Interviewer: The target is the proposed lipoate regulatory protein YbeD from Sandaracinus amylolyticus: MIRAGARYDHLMSNARPTLTYPLEWEYRVIGADEADLRSAIVTVMGSRAHSVAEPRRSREGRWISLHVVLIVHTEQERDDLHRELVAHPAVRLVM

The starting nanobody, numbered sequentially along its chain, is: QVQLQESGGGLVQPGGSLRLSCAASGTTEPVPLMGWYRQAPGKERELVASIDLGGNTDYAESVEGRFTISRDNVKNTLYLQMNSLKPEDTAMYYCRDFITKSWGQGTQVTVSS

The two are predicted to dock like this:
């Protein structure tokens, strides 16, 4: 699932027919182990400038959510990164 | 609360150079991801360049090869070295903290003969 910050709310993707790249973007990457998630993010992001915000844990402590902020240069790059994150074994969910 | 203050703008001839600075205050920790935007009259604000703590950078295609973004994590200061300036680089340049979503007040760059 791809998210375009809070402004999109995933309900109105067609309300933004003209996105100008490069673009600030955020992924929420969810999994069981913080170290494995951070490694997955580093692997997928490669040499791209990015930041990982403070981790958030589920109420039971079983899940970790990491917010990844970066600049994406094209819609294809945005979608490819999402796909690579979703495909990584350490990653349970990408929002 | 991160506060951002730009400086270094001015009037320059085509082909000239300028170095912009952005001092970040209100925090002792280095800002994790920062960058520069610019806004020309009548246009939307556009990303120019960004840099993370590890030194990874991104550039808009229109400035790649001419502009260099850098940072000093001790001073918590962001720089933009602008070389081979063109009239189309004329804009108000804004510093941006991508994490807190903070903006500076901007510094004007005017490239004109």
């Amino acid at each position: 699932m791809i998210r375009a910050g809070a402004r999109y709310d995933h309900l109105m993707s067609n309300a933004r027919p003209t996105l100008t790249y490069p673009l600030e973007w955020e992924y929420r990457v969810i999994g069981a182990d913080e170290a494995d998630l951070r490694s997955a993010i580093v692997t997928v992001m490669g040499s791209r400038a990015h930041s990982v915000a403070e981790p958030r844990r589920s109420r039971e402590g079983r899940w970790i959510s990491l917010h990844v902020v970066l600049i994406v240069h094209t819609e294809q790059e945005r979608d490819d990164l999402h796909r690579e994150l979703v495909a990584h074994p350490a990653v349970r969910l990408v929002m | 609360q991160v506060q951002l203050q730009e400086s270094g703008g001015g009037l320059v001839q085509p082909g000239g150079s300028l170095r912009l600075s952005c001092a970040a205050s209100g925090t002792t920790e280095p800002v994790p991801l920062m960058g520069w935007y610019r806004q020309a009259p009548g246009k939307e604000r556009e990303l120019v360049a960004s840099i993370d703590l590890g030194g990874n950078t991104d550039y808009a295609e229109s400035v790649e090869g001419r502009f260099t973004i850098s940072r000093d994590n001790v001073k918590n200061t962001l720089y933009l070295q602008m070389n081979s300036l063109k009239p189309e680089d004329t804009a108000m340049y804004y510093c941006r903290d991508f994490i807190t979503k903070s903006w500076g007040q901007g510094t004007q760059v005017t490239v004109s003969s």

Designer: Every structure here, and every verdict on whether binding rises, falls or holds, is computed rather than measured.

Interviewer: Does binding survive the nanobody substitutions F98Y and I99L intact?

Designer: No, it is predicted to weaken sharply. In the binder's CDR3, Phe98 lies against target Glu24 and Ile71, while Ile99 rests on target Val69. Adding a hydroxyl to the ring and moving the aliphatic branch point look conservative, yet together they leave no reliably modelled complex. Neither can be blamed alone. The starting design remains the template, the best design so far, on which each candidate is built.

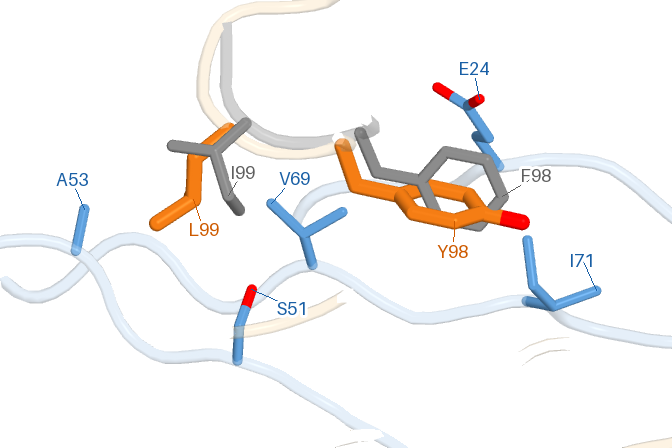
F98Y and I99L near target Glu24, Val69 and Ile71, with old side chains gray, new ones orange and target residues blue. Throughout, dashed lines are the polar contacts of just the one model drawn; the text counts only contacts that most of the models share.

Interviewer: Should S50V with D58A be considered a gain-of-binding variant?

Designer: No, it is predicted to lose binding. In CDR2, Ser50 only grazes target Ala49 and Ile71, whereas Asp58 leans on target His73 and hydrogen-bonds to it. Alanine cannot make that side-chain bond, and valine replaces a small polar group with a branched hydrophobic one. The candidate's placement is uncertain, and either substitution could be responsible.

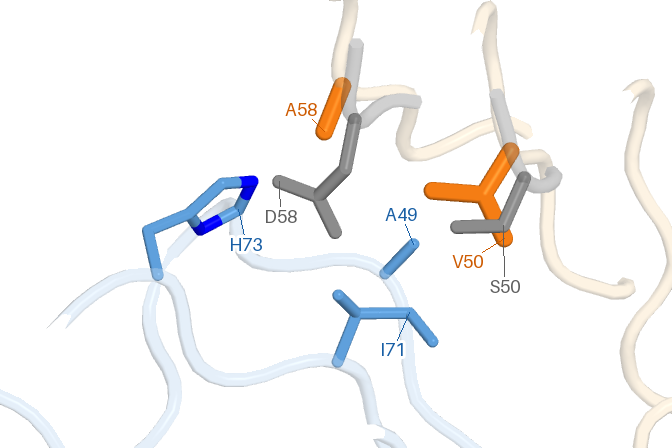
S50V and D58A beside target Ala49, Ile71 and His73.

Interviewer: Is binding diminished in the candidate carrying T57I and D58N?

Designer: Yes, the prediction has it diminished. Thr57 in CDR2 makes only glancing contact with target Ala49, and isoleucine there is larger and lacks the hydroxyl. Asparagine removes the charge facing target His73. No dependable binding arrangement emerges, and this pair cannot separate the two effects.

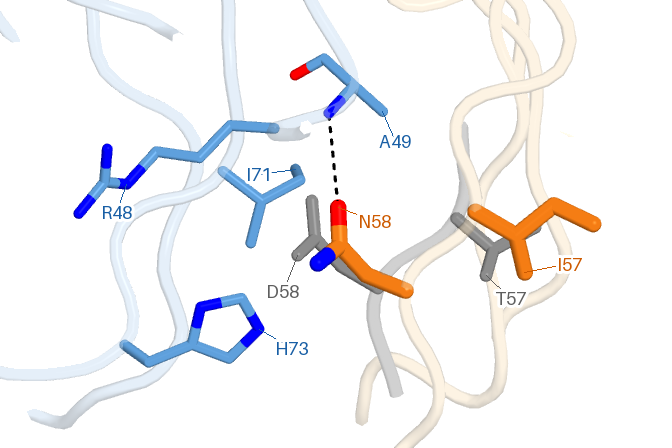
T57I and D58N with target Arg48, Ala49, Ile71 and His73.

Interviewer: Does binding come through N56Y intact?

Designer: No, computed binding weakens. Asn56 in CDR2 lies along the target loop formed by Ser47, Arg48 and Ala49. With tyrosine there, the nanobody has no convincing position on the target. A bulky, rigid ring may be hard to accommodate against that loop.

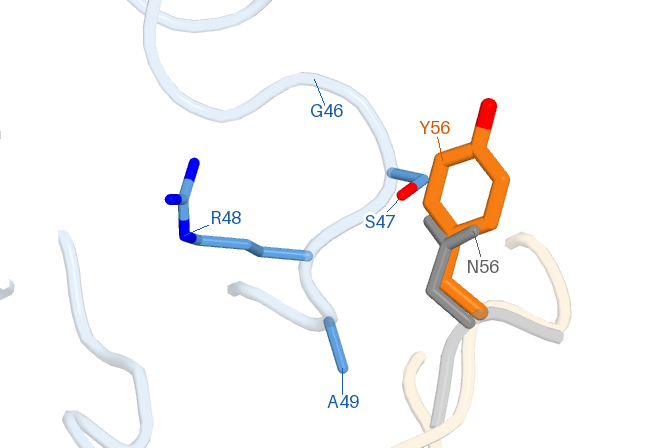
N56Y alongside target Gly46, Ser47, Arg48 and Ala49.

Interviewer: Does D58N on its own count as a gain-of-binding substitution?

Designer: No, it loses predicted binding. Asparagine is about the size of aspartate and can still form hydrogen bonds, but the complex becomes uncertain. Perhaps a neutral amide, which replaces an accepting oxygen with a donor group, is a poorer partner for target His73.

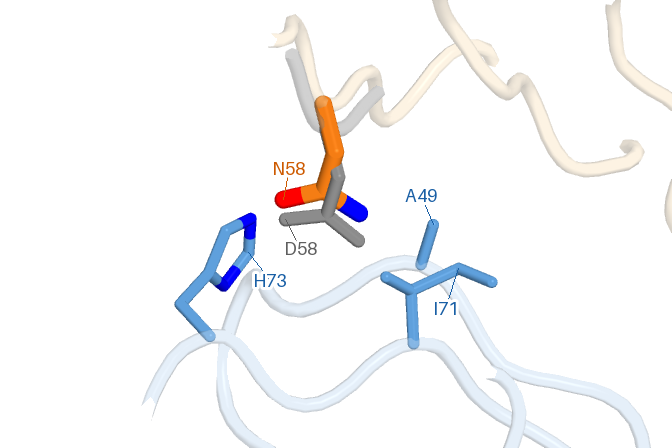
D58N near target Ala49, Ile71 and His73.

Interviewer: Is binding to the target diminished in the D58F variant?

Designer: Yes, greatly diminished in the model. Phenylalanine gives up the hydrogen bond to target His73 and introduces a large nonpolar ring, and no trustworthy complex results. Since the loss exceeds that with asparagine, crowding may contribute.

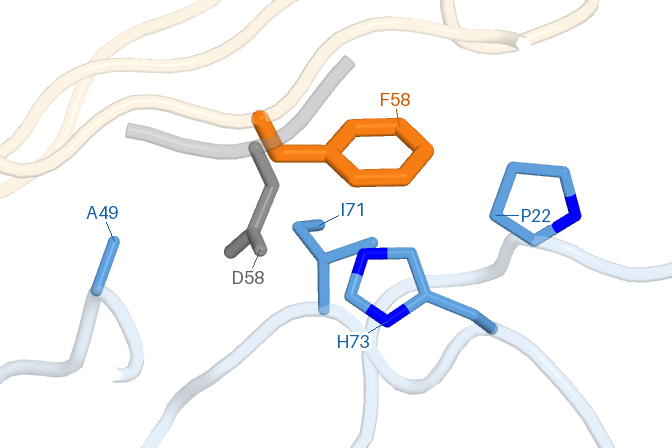
D58F among target Pro22, Ala49, Ile71 and His73.

Interviewer: Does binding survive M34F and N56K intact?

Designer: Yes, and it is predicted to improve. Binder Lys56 keeps the contacts asparagine had with target Ser47, Arg48 and Ala49, and adds a hydrogen bond to the backbone of target Gly46. Its long, flexible chain can plausibly follow the loop and bring its amine to a carbonyl. Position 34 in CDR1 has no consistent target contact as either methionine or phenylalanine. Lysine offers the visible explanation, though an indirect effect of Phe34 is possible. Both enter the template.

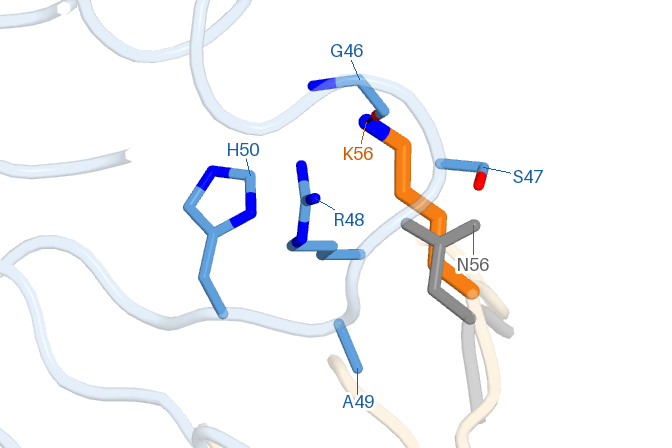
N56K beside the target loop from Gly46 to His50.

Interviewer: Should R96S be considered a gain-of-binding variant?

Designer: No, a large loss is predicted. Arg96 in CDR3 forms a salt bridge with Glu24 on a target strand. Serine is uncharged and much shorter, and with it the nanobody cannot be placed reliably. That suggests the charge pair helps anchor the complex.

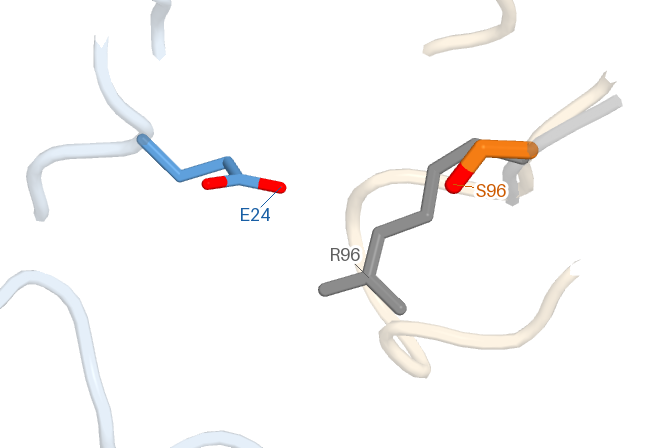
R96S and target Glu24.

Interviewer: Is binding diminished with D52I?

Designer: Yes, the computed drop is steep. Asp52 in CDR2 sits against target Ala49 and hydrogen-bonds to the backbone of target His50. Isoleucine has no polar side-chain atoms, so it may cover a backbone group without satisfying it. This is an inference, as the candidate yields no credible complex to inspect.

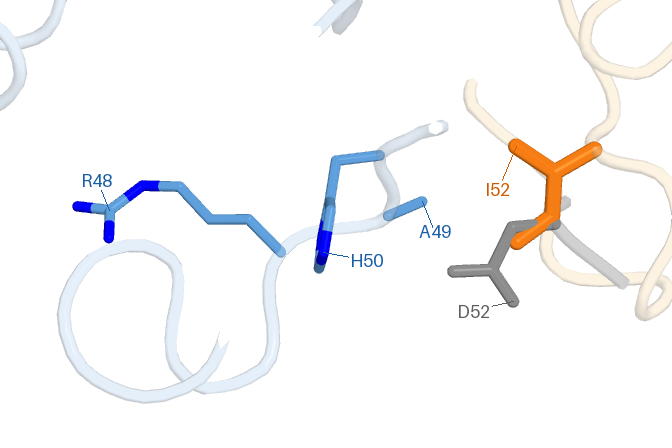
D52I next to target Arg48, Ala49 and His50.

Interviewer: Does binding remain intact after Y59D and F98Y?

Designer: No, it is predicted to weaken severely. Binder Tyr98 touches target Glu24 and Ile71 just as phenylalanine does, and position 59 in CDR2 only brushes target His73 before and after. The contacts do not explain the loss. F98Y has now appeared in two much poorer candidates, but always with another substitution.

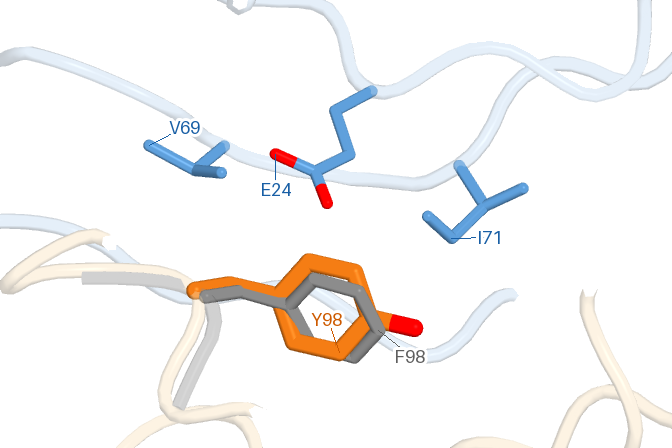
F98Y with target Glu24, Val69 and Ile71.

Interviewer: Should F98I be considered a gain-of-binding variant?

Designer: Yes, it gains predicted binding and joins the template. Binder Ile98 stays against target Glu24 but gives up the ring's contact with target Ile71. This lone substitution earns the credit, although losing a contact hardly explains a gain. A smaller aliphatic side chain may let the surrounding interface settle more comfortably.

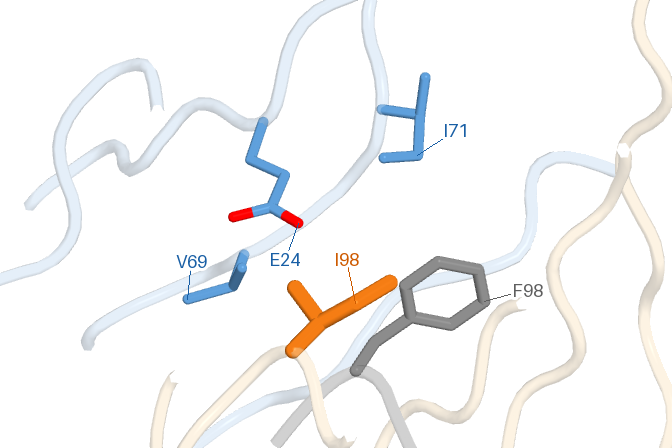
F98I with target Glu24, Val69 and Ile71.

Interviewer: Is binding diminished in the S50F and R96Y candidate?

Designer: Yes, modelled binding is diminished. Binder Phe50 now presses on target Ile71, which serine only skimmed, and binder Tyr96 lies against target Glu24 and hydrogen-bonds to it. Binder Leu33 and Ile98 also pick up target Ser51 and Val69, respectively. However, Glu24 loses both its salt bridge and its hydrogen bond from the binder's framework Tyr37. The extra packing apparently does not make up for poorer pairing of that carboxylate.

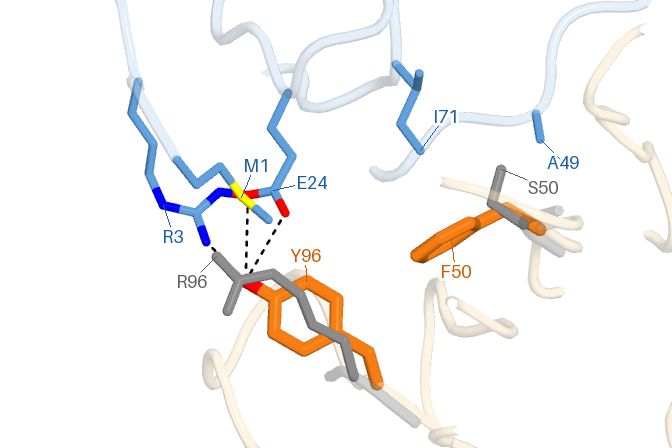
S50F and R96Y near target Glu24, Ala49 and Ile71.

Interviewer: Does binding survive K56D together with R96Y?

Designer: No, it is expected to weaken drastically, and no well-defined complex remains. The binder gives up two positive side chains. Aspartate is short and cannot donate the hydrogen bond that lysine offers the backbone of target Gly46, while tyrosine cannot form a salt bridge with target Glu24. Both may contribute.

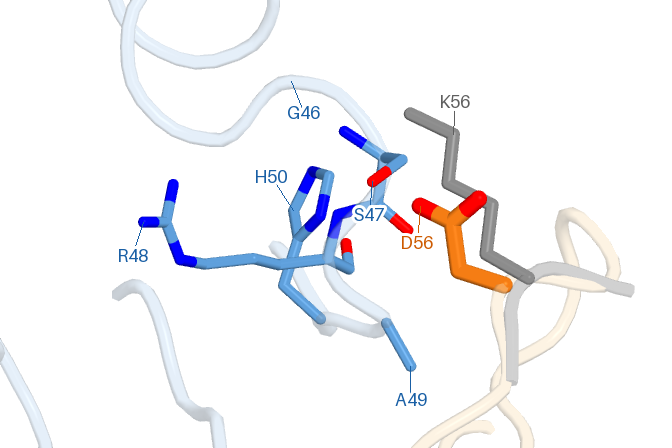
K56D laid onto the template's pose, beside target Gly46 through His50.

Interviewer: Would you class L33F with D52E as a gain-of-binding variant?

Designer: No, it loses binding in the prediction. In the template's CDR1, Leu33 contacts target Ala49, His50 and Val69, and phenylalanine extends that patch to target Ser51 and Leu70. Binder Glu52 rests against target Ala49 and His50 but lacks aspartate's hydrogen bond to the His50 backbone. The charge is unchanged, so the extra methylene may put the carboxylate out of position. That would fit the loss with D52I, though this pair does not isolate the cause.

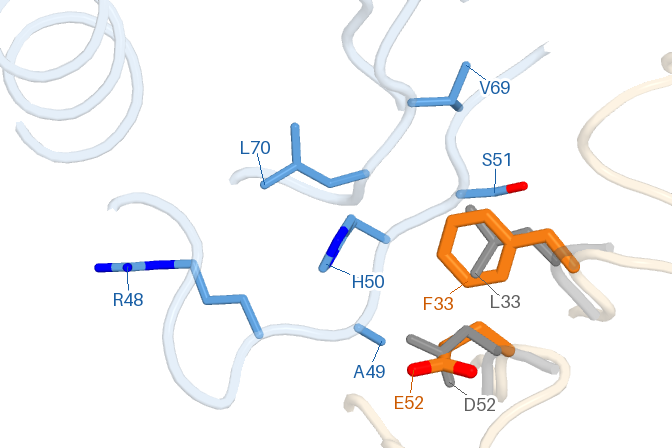
L33F and D52E among target Ala49, His50, Ser51, Val69 and Leu70.

Interviewer: Is binding to the target diminished in the D58G variant?

Designer: No, predicted binding is about the same, and the template keeps Asp58. Glycine has no lasting contact with the target, so the hydrogen bond to target His73 appears dispensable, at least in this template. The earlier losses with asparagine and phenylalanine may therefore reflect an ill-suited side chain more than a missing bond. Those candidates came from the starting design, however, so the background also differs.

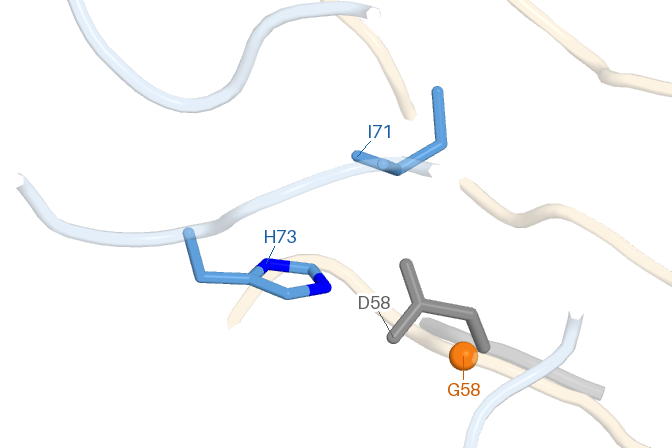
D58G near target Ile71 and His73.

Interviewer: Does binding survive P32D and K56Y intact?

Designer: No, computed binding falls heavily, and the nanobody's placement becomes unclear. Pro32 in CDR1 scarcely reaches target Ser51, but replacing it with aspartate adds charge and may loosen the binder's loop. Tyrosine at binder position 56 removes the amine that bonds to target Gly46. The result agrees with N56Y, although either substitution could contribute here.

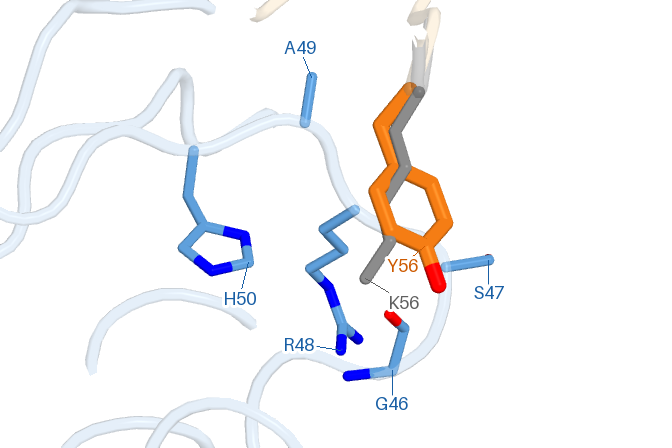
K56Y laid onto the template's pose, beside target Gly46 through His50.

Interviewer: Should L33F with Y59R be considered a gain-of-binding variant?

Designer: Yes, it is predicted to gain binding, and both substitutions enter the template. Binder Phe33 again adds target Ser51 and Leu70 to the patch of Ala49, His50 and Val69, this time with binder Asp52 and its hydrogen bond retained. Binder Arg59, like the tyrosine it replaces, only grazes target His73. The broad ring spanning loop and strand is the likelier explanation, but a contribution from arginine cannot be excluded.

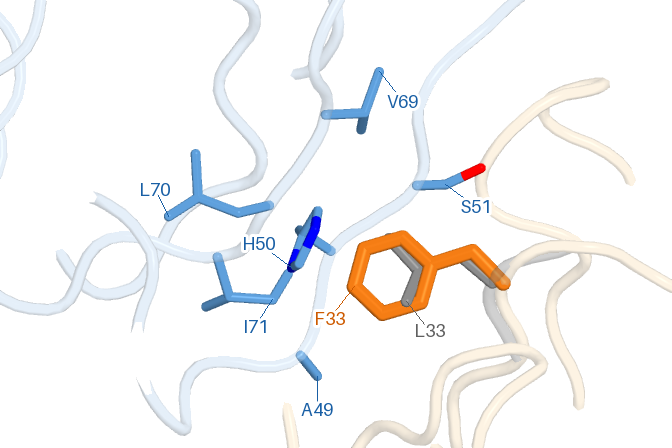
L33F against target Ala49, His50, Ser51, Val69 and Leu70.

Interviewer: Which design comes out best overall?

Designer: The one carrying L33F, M34F, N56K, Y59R and F98I. It is predicted to bind far better than the start, with a confidently modelled interface. Its sequence is: QVQLQESGGGLVQPGGSLRLSCAASGTTEPVPFFGWYRQAPGKERELVASIDLGGKTDRAESVEGRFTISRDNVKNTLYLQMNSLKPEDTAMYYCRDIITKSWGQGTQVTVSS

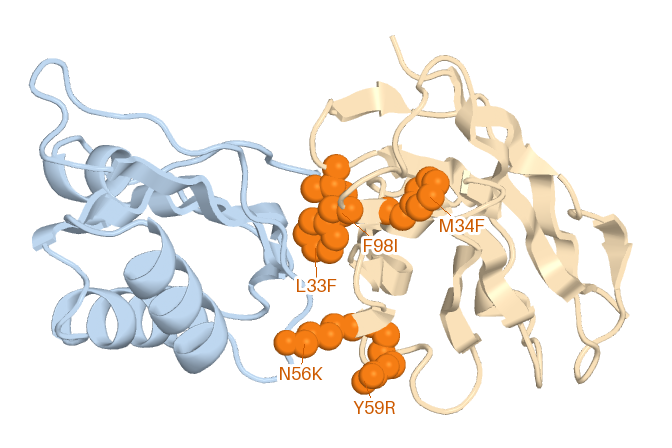
The whole final complex, with the target pale blue, the binder pale orange and the side chains that differ from the start as orange spheres.

Interviewer: What does this target want from a binder?

Designer: The predictions favor well-placed polar partners surrounded by hydrophobic packing. Target Glu24 is best served by a salt bridge from binder Arg96 and a hydrogen bond from binder Tyr37. Along the target's loop, the favored binder residues are a short aspartate at 52, bonding to the backbone of target His50, and a long, flexible lysine at 56, reaching the backbone of target Gly46.

For packing, the best model has an aromatic ring at binder position 33, covering target Ala49 to Ser51 along with Val69 and Leu70. Isoleucine is preferred to phenylalanine at binder position 98, and binder Ile99 meets target Ser51 and Val69. The framework also takes part, though no candidate probes it. Its Leu47 lies on target Pro22 and Ile71, its Glu44 bonds to the backbone of target Met1, and its Arg45 and Trp103 touch target Ile2.

In the binder, the predictions argue against removing the positive charge at 96, making 52 longer or hydrophobic, or putting tyrosine at 56. Position 58 accepts aspartate or glycine but fares worse with asparagine or phenylalanine, and tyrosine at 98 is suspect, though never seen alone. Added packing is favored here only when the polar links to target Glu24 and the target's loop backbone are preserved.